Designing a minibinder against a Mesorhizobium DUF4440 protein

Our target is a DUF4440 domain-containing protein from Mesorhizobium: MAVDPKVVELELALLRAPTRHDPDFLEAVLDDSMIEFGKSGSEYNKRSVLEALVASKEEPAPDDQLEMTDIRTVELAPEVVLLIYRLKPRKETAIASLRSSVWKRIDGHWRLVFHQGTRATPEGASEDRS

Our starting design is a minibinder of 87 residues: MISRRALRALLEATRPKNRRKRRMKRAAKRIVRRIVRRLKRAARRIIERFKNPRRRKIYMKYVDILMDMLEAELEDRIDDMFPDPWQ

Backbone model:
């Protein structure tokens, strides 16, 4: 059975304006207990994520979009999904990141309980591991 | 459960600190972009002195690639100095 495509849609909505900056959306999809380990090594909770994403609304809206690639989903348990992907900025030379998110469906609604970003190694470096 | 009015008040109270941080981050990235642009121009001026047109074209491409990579690294360092969630 295919994983519910809603999880990928909600993840993308967290990456895109206007939903990324919408406090009603963020309140609805971020679990009260969520934790993020940012790619720079900081830890965040729901309150700090909500505050930062809403505050970034006032930045000039660039034409660039972050692209989700190499998307994989793993059903860890009924109604618990691990979403893994590569997040690539539009600028080809910009540094990509590897992302993992855990989504849990609670009372029919998907909630994000965990997100982690890790800087991707430059292309070519990963080819040396074998 | 927090009310919509209480949530709005909380967001309003933290807005000035977050706005200042974002302004500083943008300013730092603008400075990096300006510096890289100047370095690129200087390097291209040196390469324009090469007599061989094919060699000039190749080195211009290398400069463009290297300067773009430098810019990405410096902006990534700025992201570390001003870290944000979901970045």
């Amino acid at each position: 059975m295919a994983v519910d495509p809603k999880v990928v849609e909600l993840e993308l909505a967290l990456l895109r304006a206007p939903t990324r900056h919408d406090p009603d959306f963020l309140e609805a999809v971020l679990d009260d207990s969520m934790i993020e380990f940012g790619k720079s090594g900081s830890e965040y909770n729901k309150r700090s994520v909500l505050e930062a994403l809403v505050a970034s609304k006032e930045e000039p809206a660039p034409d660039d979009q972050l692209e989700m690639t190499d998307i994989r989903t793993v059903e860890l348990a009924p109604e618990v999904v691990l979403l893994i992907y590569r997040l690539k900025p539009r600028k080809e030379t910009a540094i990509a990141s590897l992302r993992s998110s855990v989504w849990k469906r609670i009372d029919g609604h998907w909630r994000l309980v965990f997100h982690q970003g890790t800087r991707a190694t430059p292309e070519g470096a990963s080819e040396d591991r074998s | 459960m927090i009310s919509r009015r209480a949530l709005r008040a909380l967001l309003e109270a933290t807005r000035p600190k977050n706005r200042r941080k974002r302004r500083m981050k943008r300013a730092a990235k603008r400075i990096v972009r300006r510096i890289v642009r100047r370095l690129k121009r200087a390097a291209r001026r040196i390469i324009e002195r090469f007599k061989n047109p094919r060699r000039r074209k190749i080195y211009m491409k290398y400069v463009d690639i290297l300067m773009d990579m430098l810019e990405a690294e410096l902006e990534d360092r700025i992201d570390d100095m001003f870290p944000d969630p979901w970045q």

Let's walk around the site. The binder's first helix lies along the target's helical stretch from R47 to S56 and reaches the acidic E58 and E59 beyond it. Its second helix offers acidic side chains to target K91 and R119. Its tail loop rests P85 against target Y44, V49 and A52, and settles W86 among target residues including L14, L15, L112 and H115. Every structure here, and every rise, fall or lack of change in binding, is a computational estimate rather than a measurement.

We begin with N18->I, in the first helix. Relative to the starting design, it strengthens the predicted association. The asparagine touches only target A55, whereas isoleucine lies against E51, A52 and A55, and binder R15 and R19 also pick up contacts with A55. A branched, nonpolar side chain seems to fit this helical surface well. This candidate becomes the running best.

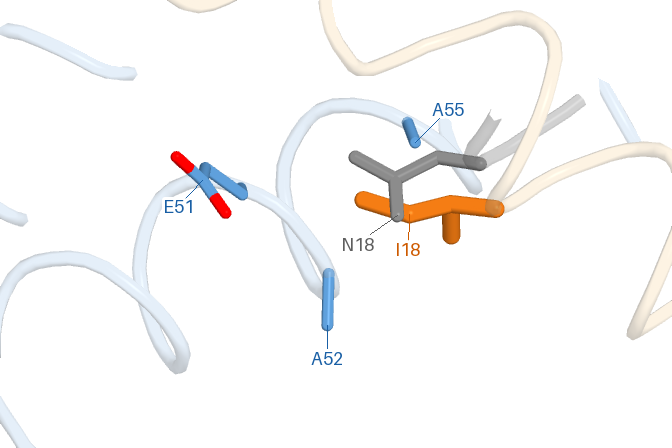
Binder N18->I beside target E51, A52 and A55, with the old side chain gray, the new one orange and the target's residues blue. Each close-up shows one of several predicted models, with close polar atoms joined by dashes; only those that persist from model to model count as bonds in the text.

With D84->M, in the tail, predicted binding goes down. The backbone hydrogen bond to target Y44 survives, and methionine adds contact with A52, but the first helix rearranges its salt bridges to target E58 and E59. The new packing may not repay the loss of a negative charge. We keep aspartate.

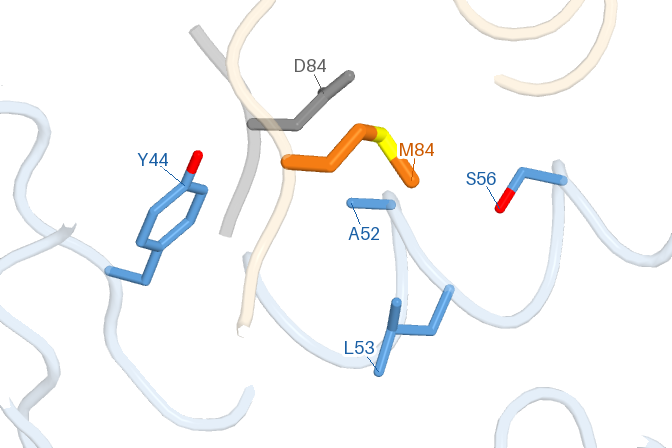
Binder D84->M with target Y44, A52, L53 and S56.

A candidate with T14->R, in the first helix, is expected to bind about as avidly as the running best. Threonine already touches target E51, and arginine adds a salt bridge to it. Meanwhile binder L10 leaves target R47 and binder R19 loses its bridge to target E58, so gains and losses may cancel. Threonine stays.

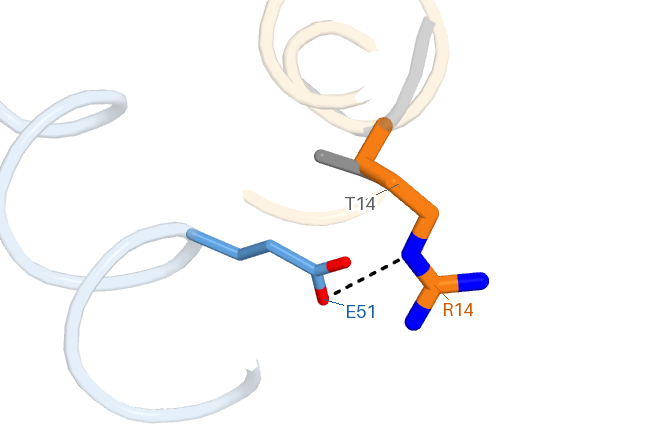
Binder T14->R with target E51.

For P85->R, in the tail, the verdict on computed affinity is sharply down. Proline nestles against target Y44, V49 and A52. With arginine, the binder cannot be placed reliably, so we have no new contacts to interpret. Plausibly, a long, charged side chain suits this largely nonpolar patch poorly, and the tail misses proline's rigidity. We keep proline.

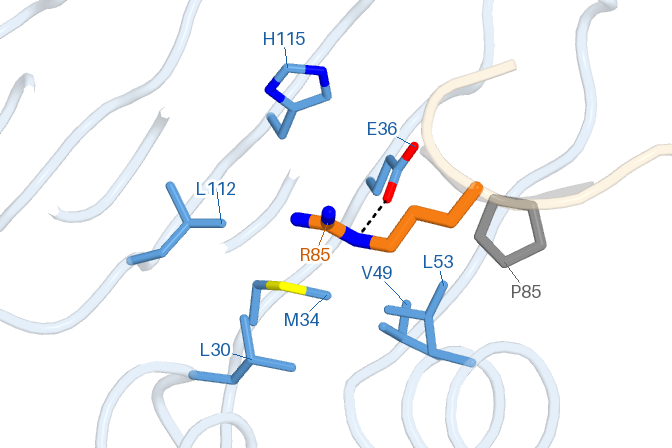
Binder P85->R with target residues including E36, V49, L53 and H115.

Now the second helix is altered by A72->P, and the modelled grip stays much as it was. Alanine only grazes target T93 and I95. Proline makes fuller contact with I95, but binder D68 and E71 lose hold of target T93 and K91, perhaps because proline disturbs the helix. The mutation is set aside.

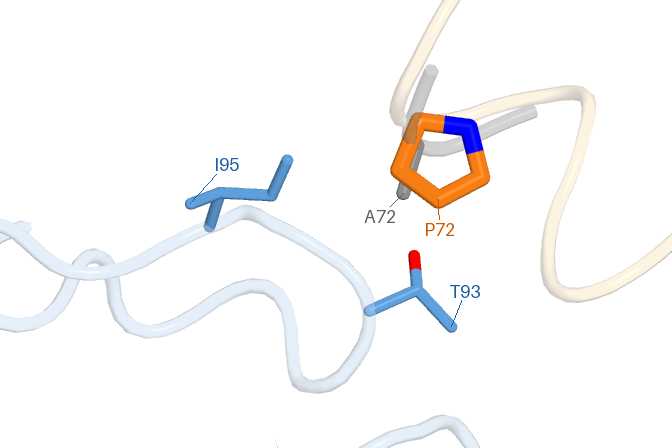
Binder A72->P with target T93 and I95.

Relative to the running best, D84->R greatly weakens the predicted association. The tail's backbone still bonds to target Y44, but a positive side chain now sits near target R20, and binder L11 and T14 lose packing on the target's helix. Repulsion is a likely contributor, and aspartate stays.

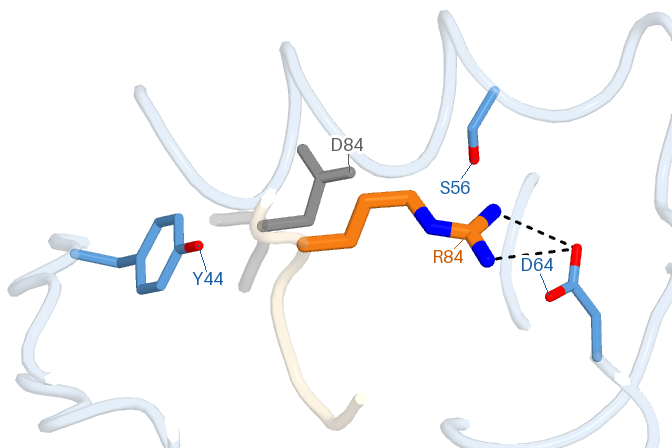
Binder D84->R with target Y44, S56 and D64.

With D80->Y, in the second helix, computed binding falls. Aspartate makes a hydrogen bond to target S40 and a salt bridge to R119, while tyrosine merely leans on S40. Binder E73 takes up a bridge to that arginine, apparently without making up the difference. We retain D80.

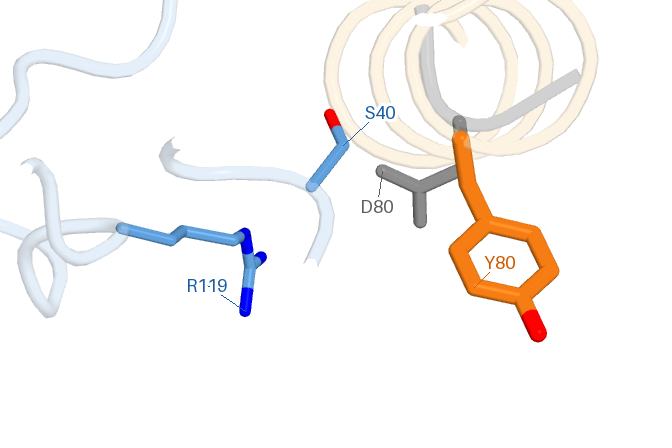
Binder D80->Y with target S40 and R119.

The candidate with D84->Q is expected to bind less avidly than the running best. Glutamine preserves the tail's backbone bond to target Y44 and adds a hydrogen bond to S56, but binder L11, R15 and I18 each lose some packing. Methionine, arginine and glutamine all remove the negative charge, and reversing it costs most, which suggests that the charge matters even without a direct salt bridge. D84 remains.

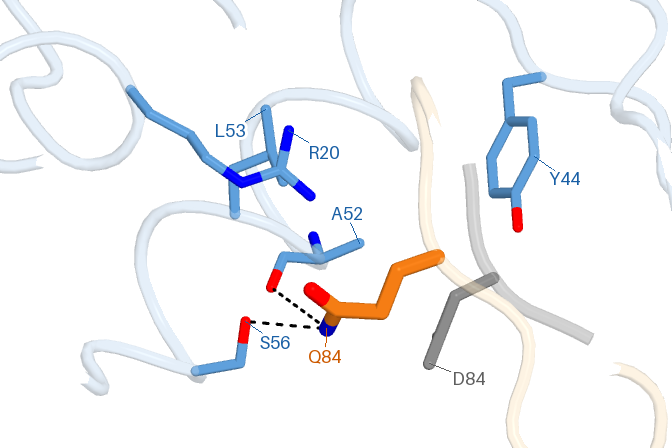
Binder D84->Q with target R20, Y44, A52, L53 and S56.

Back in the first helix, I18->L comes out lower in predicted affinity. Leucine still touches target E51 and A55 but misses A52, and binder T14, R15 and R19 lose contacts nearby. These side chains are isomers, so the difference probably lies in shape, with isoleucine branching closer to the backbone. We keep isoleucine.

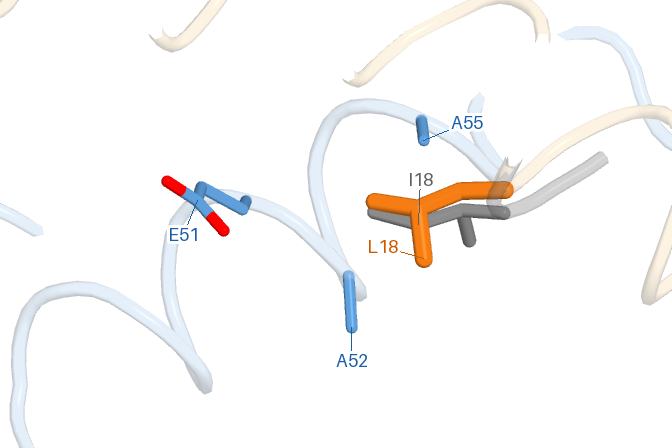
Binder I18->L with target E51, A52 and A55.

Alter the second helix by E75->R, and the modelled grip is essentially unchanged. Glutamate pairs with target K91, whereas arginine pairs with neighbouring E92 and bonds to the backbone of T93. Binder D68 and E71 lose their contacts with that loop. It looks like an even trade on a surface offering both charges, and we do not carry it forward.

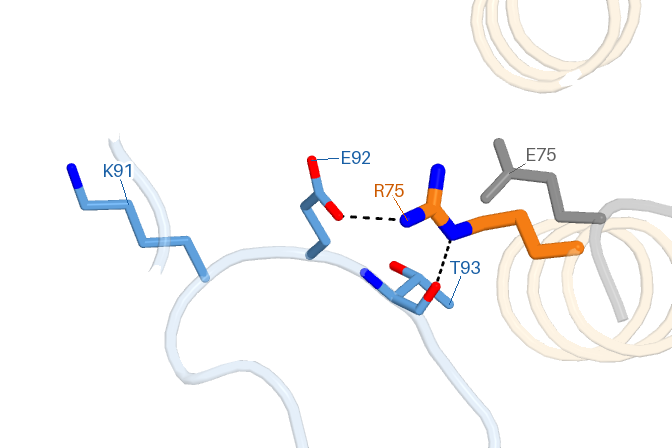
Binder E75->R with target K91, E92 and T93.

Relative to the running best, D76->E, also in the second helix, strengthens the predicted association. Aspartate already touches target I95 and pairs with R119. Glutamate retains those contacts, adding a salt bridge to target K39 and a backbone hydrogen bond to R119, while binder A72 settles against target I95. The extra methylene presumably lets the same charge reach both basic partners. This candidate, carrying I18 and E76, is our new running best.

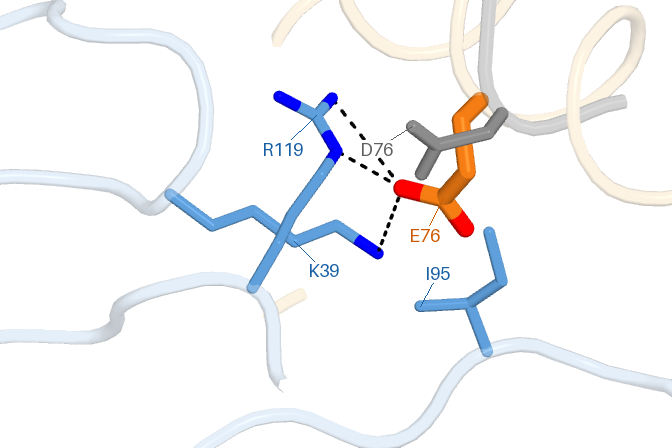
Binder D76->E with target K39, I95 and R119.

With R19->Y, in the first helix, predicted binding drops. Arginine's hydrogen bond to the backbone of target A55 gives way to tyrosine resting on A55 and E58, and binder R15 and I18 lose some packing. The ring may unsettle the fit of its neighbours. Arginine stays.

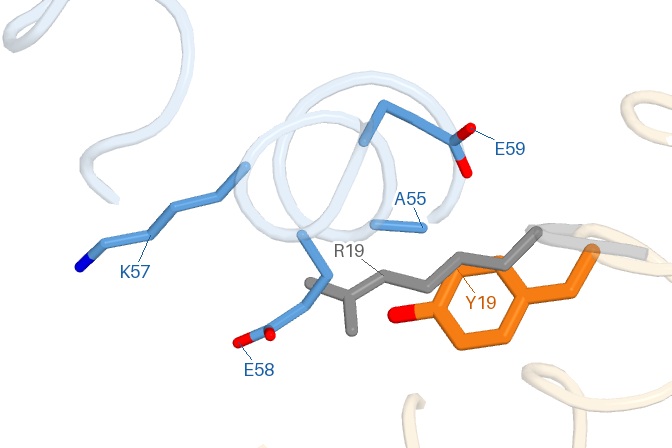
Binder R19->Y with target A55, K57, E58 and E59.

The candidate with L10->M is predicted to bind about as well as the running best. At this first-helix position, both side chains lie against target R47, and no other contact changes. Either nonpolar residue seems adequate, and we stay with leucine.

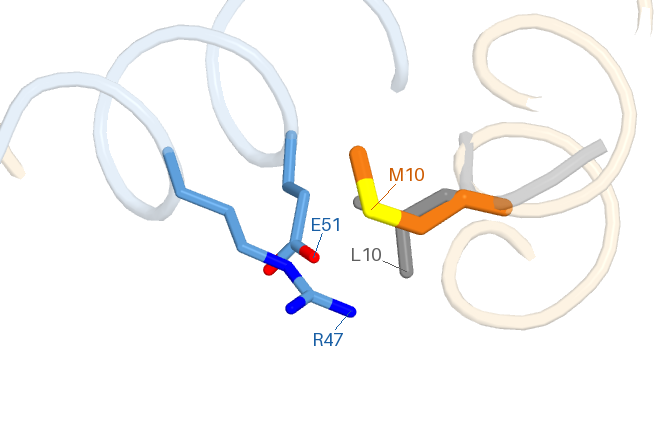
Binder L10->M with target R47 and E51.

For I18->N, which restores the starting residue, the verdict on computed affinity is down. Isoleucine's packing on target E51, A52 and A55 disappears, and asparagine finds no lasting partner. Binder R15 and R19 also let go of target A55. Isoleucine's advantage thus holds with E76 present, and we retain it.

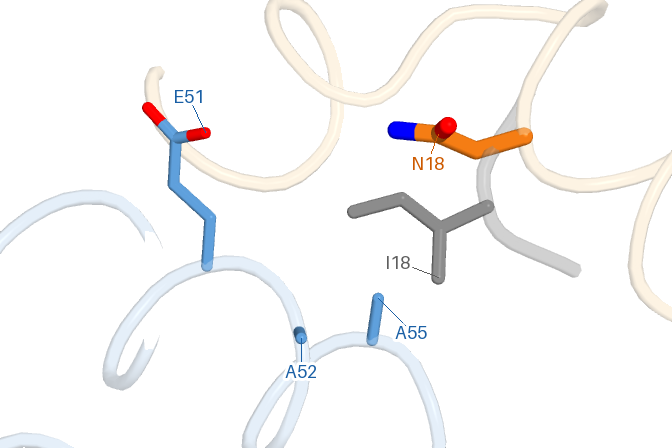
Binder I18->N with target E51, A52 and A55.

Alter the same position by I18->K, and the modelled grip loosens. Lysine forms a salt bridge to target E51 but gives up isoleucine's packing, and binder T14, R15 and R19 lose contacts too. Taken with asparagine and leucine, this suggests that a close nonpolar fit counts for more here than a complementary charge. Isoleucine stays.

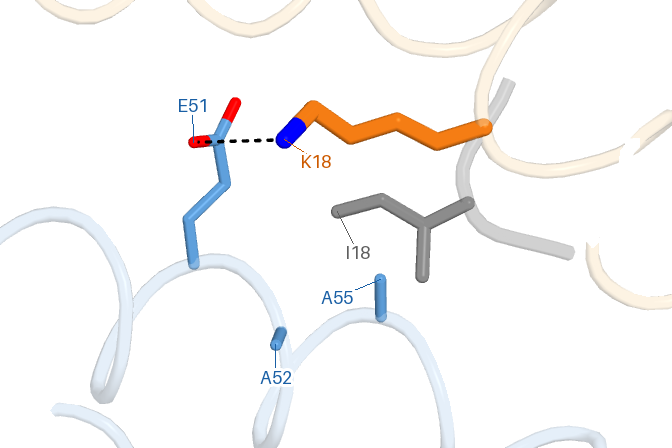
Binder I18->K with target E51, A52 and A55.

Relative to the running best, R22->N, in the first helix, strengthens the predicted association. Arginine reaches the backbone of target A52, touches S56 and forms a salt bridge with E59. Asparagine confines itself to E59, through packing and a hydrogen bond. Binder R19 now pairs with target E59, and binder R26 meets target P60, so the shorter side chain may be making room for its neighbours. We adopt it.

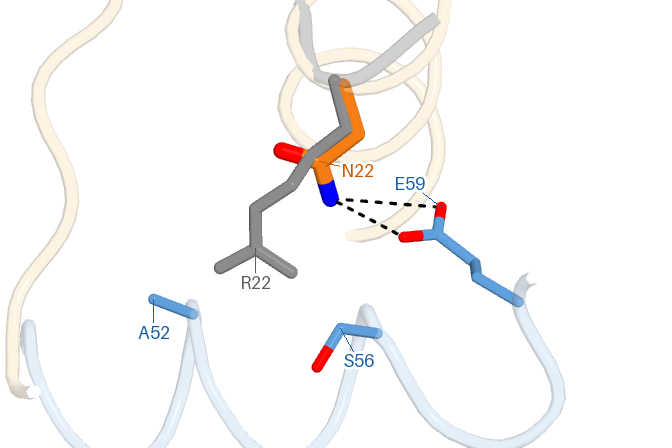
Binder R22->N with target A52, S56 and E59.

The best design overall carries N18->I/R22->N/D76->E, has a confidently modelled interface, and is predicted to bind far better than the start: MISRRALRALLEATRPKIRRKNRMKRAAKRIVRRIVRRLKRAARRIIERFKNPRRRKIYMKYVDILMDMLEAELEERIDDMFPDPWQ

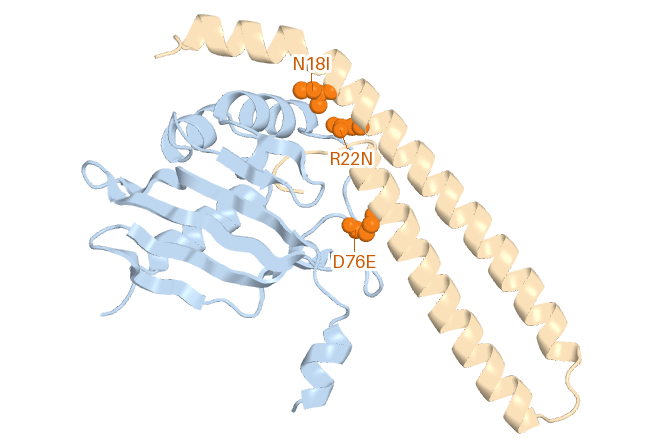
The whole final complex, with the target pale blue, the binder pale orange and the side chains of N18->I/R22->N/D76->E as orange spheres.

So what does this target want? Along the binder's first helix, the predictions favor isoleucine at 18, fitted against target E51, A52 and A55, with arginine at 19 and the smaller, polar asparagine at 22 engaging target E59. Along the second helix they favor acids: glutamate at 76 to reach target K39 and R119, and aspartate at 80 for target S40 and R119. In the tail they favor aspartate at 84 and proline at 85. Binder W86 makes extensive contacts, although no candidate tests its contribution, and the mutations tried at 10, 14, 72 and 75 make little predicted difference.

The predictions argue most strongly against arginine at binder positions 84 and 85. They also disfavor neutral replacements at 84, tyrosine at 19 or 80, and leucine, lysine or asparagine at 18. An added salt bridge or hydrogen bond has to be weighed against the fit it may cost, both at that residue and among its neighbours.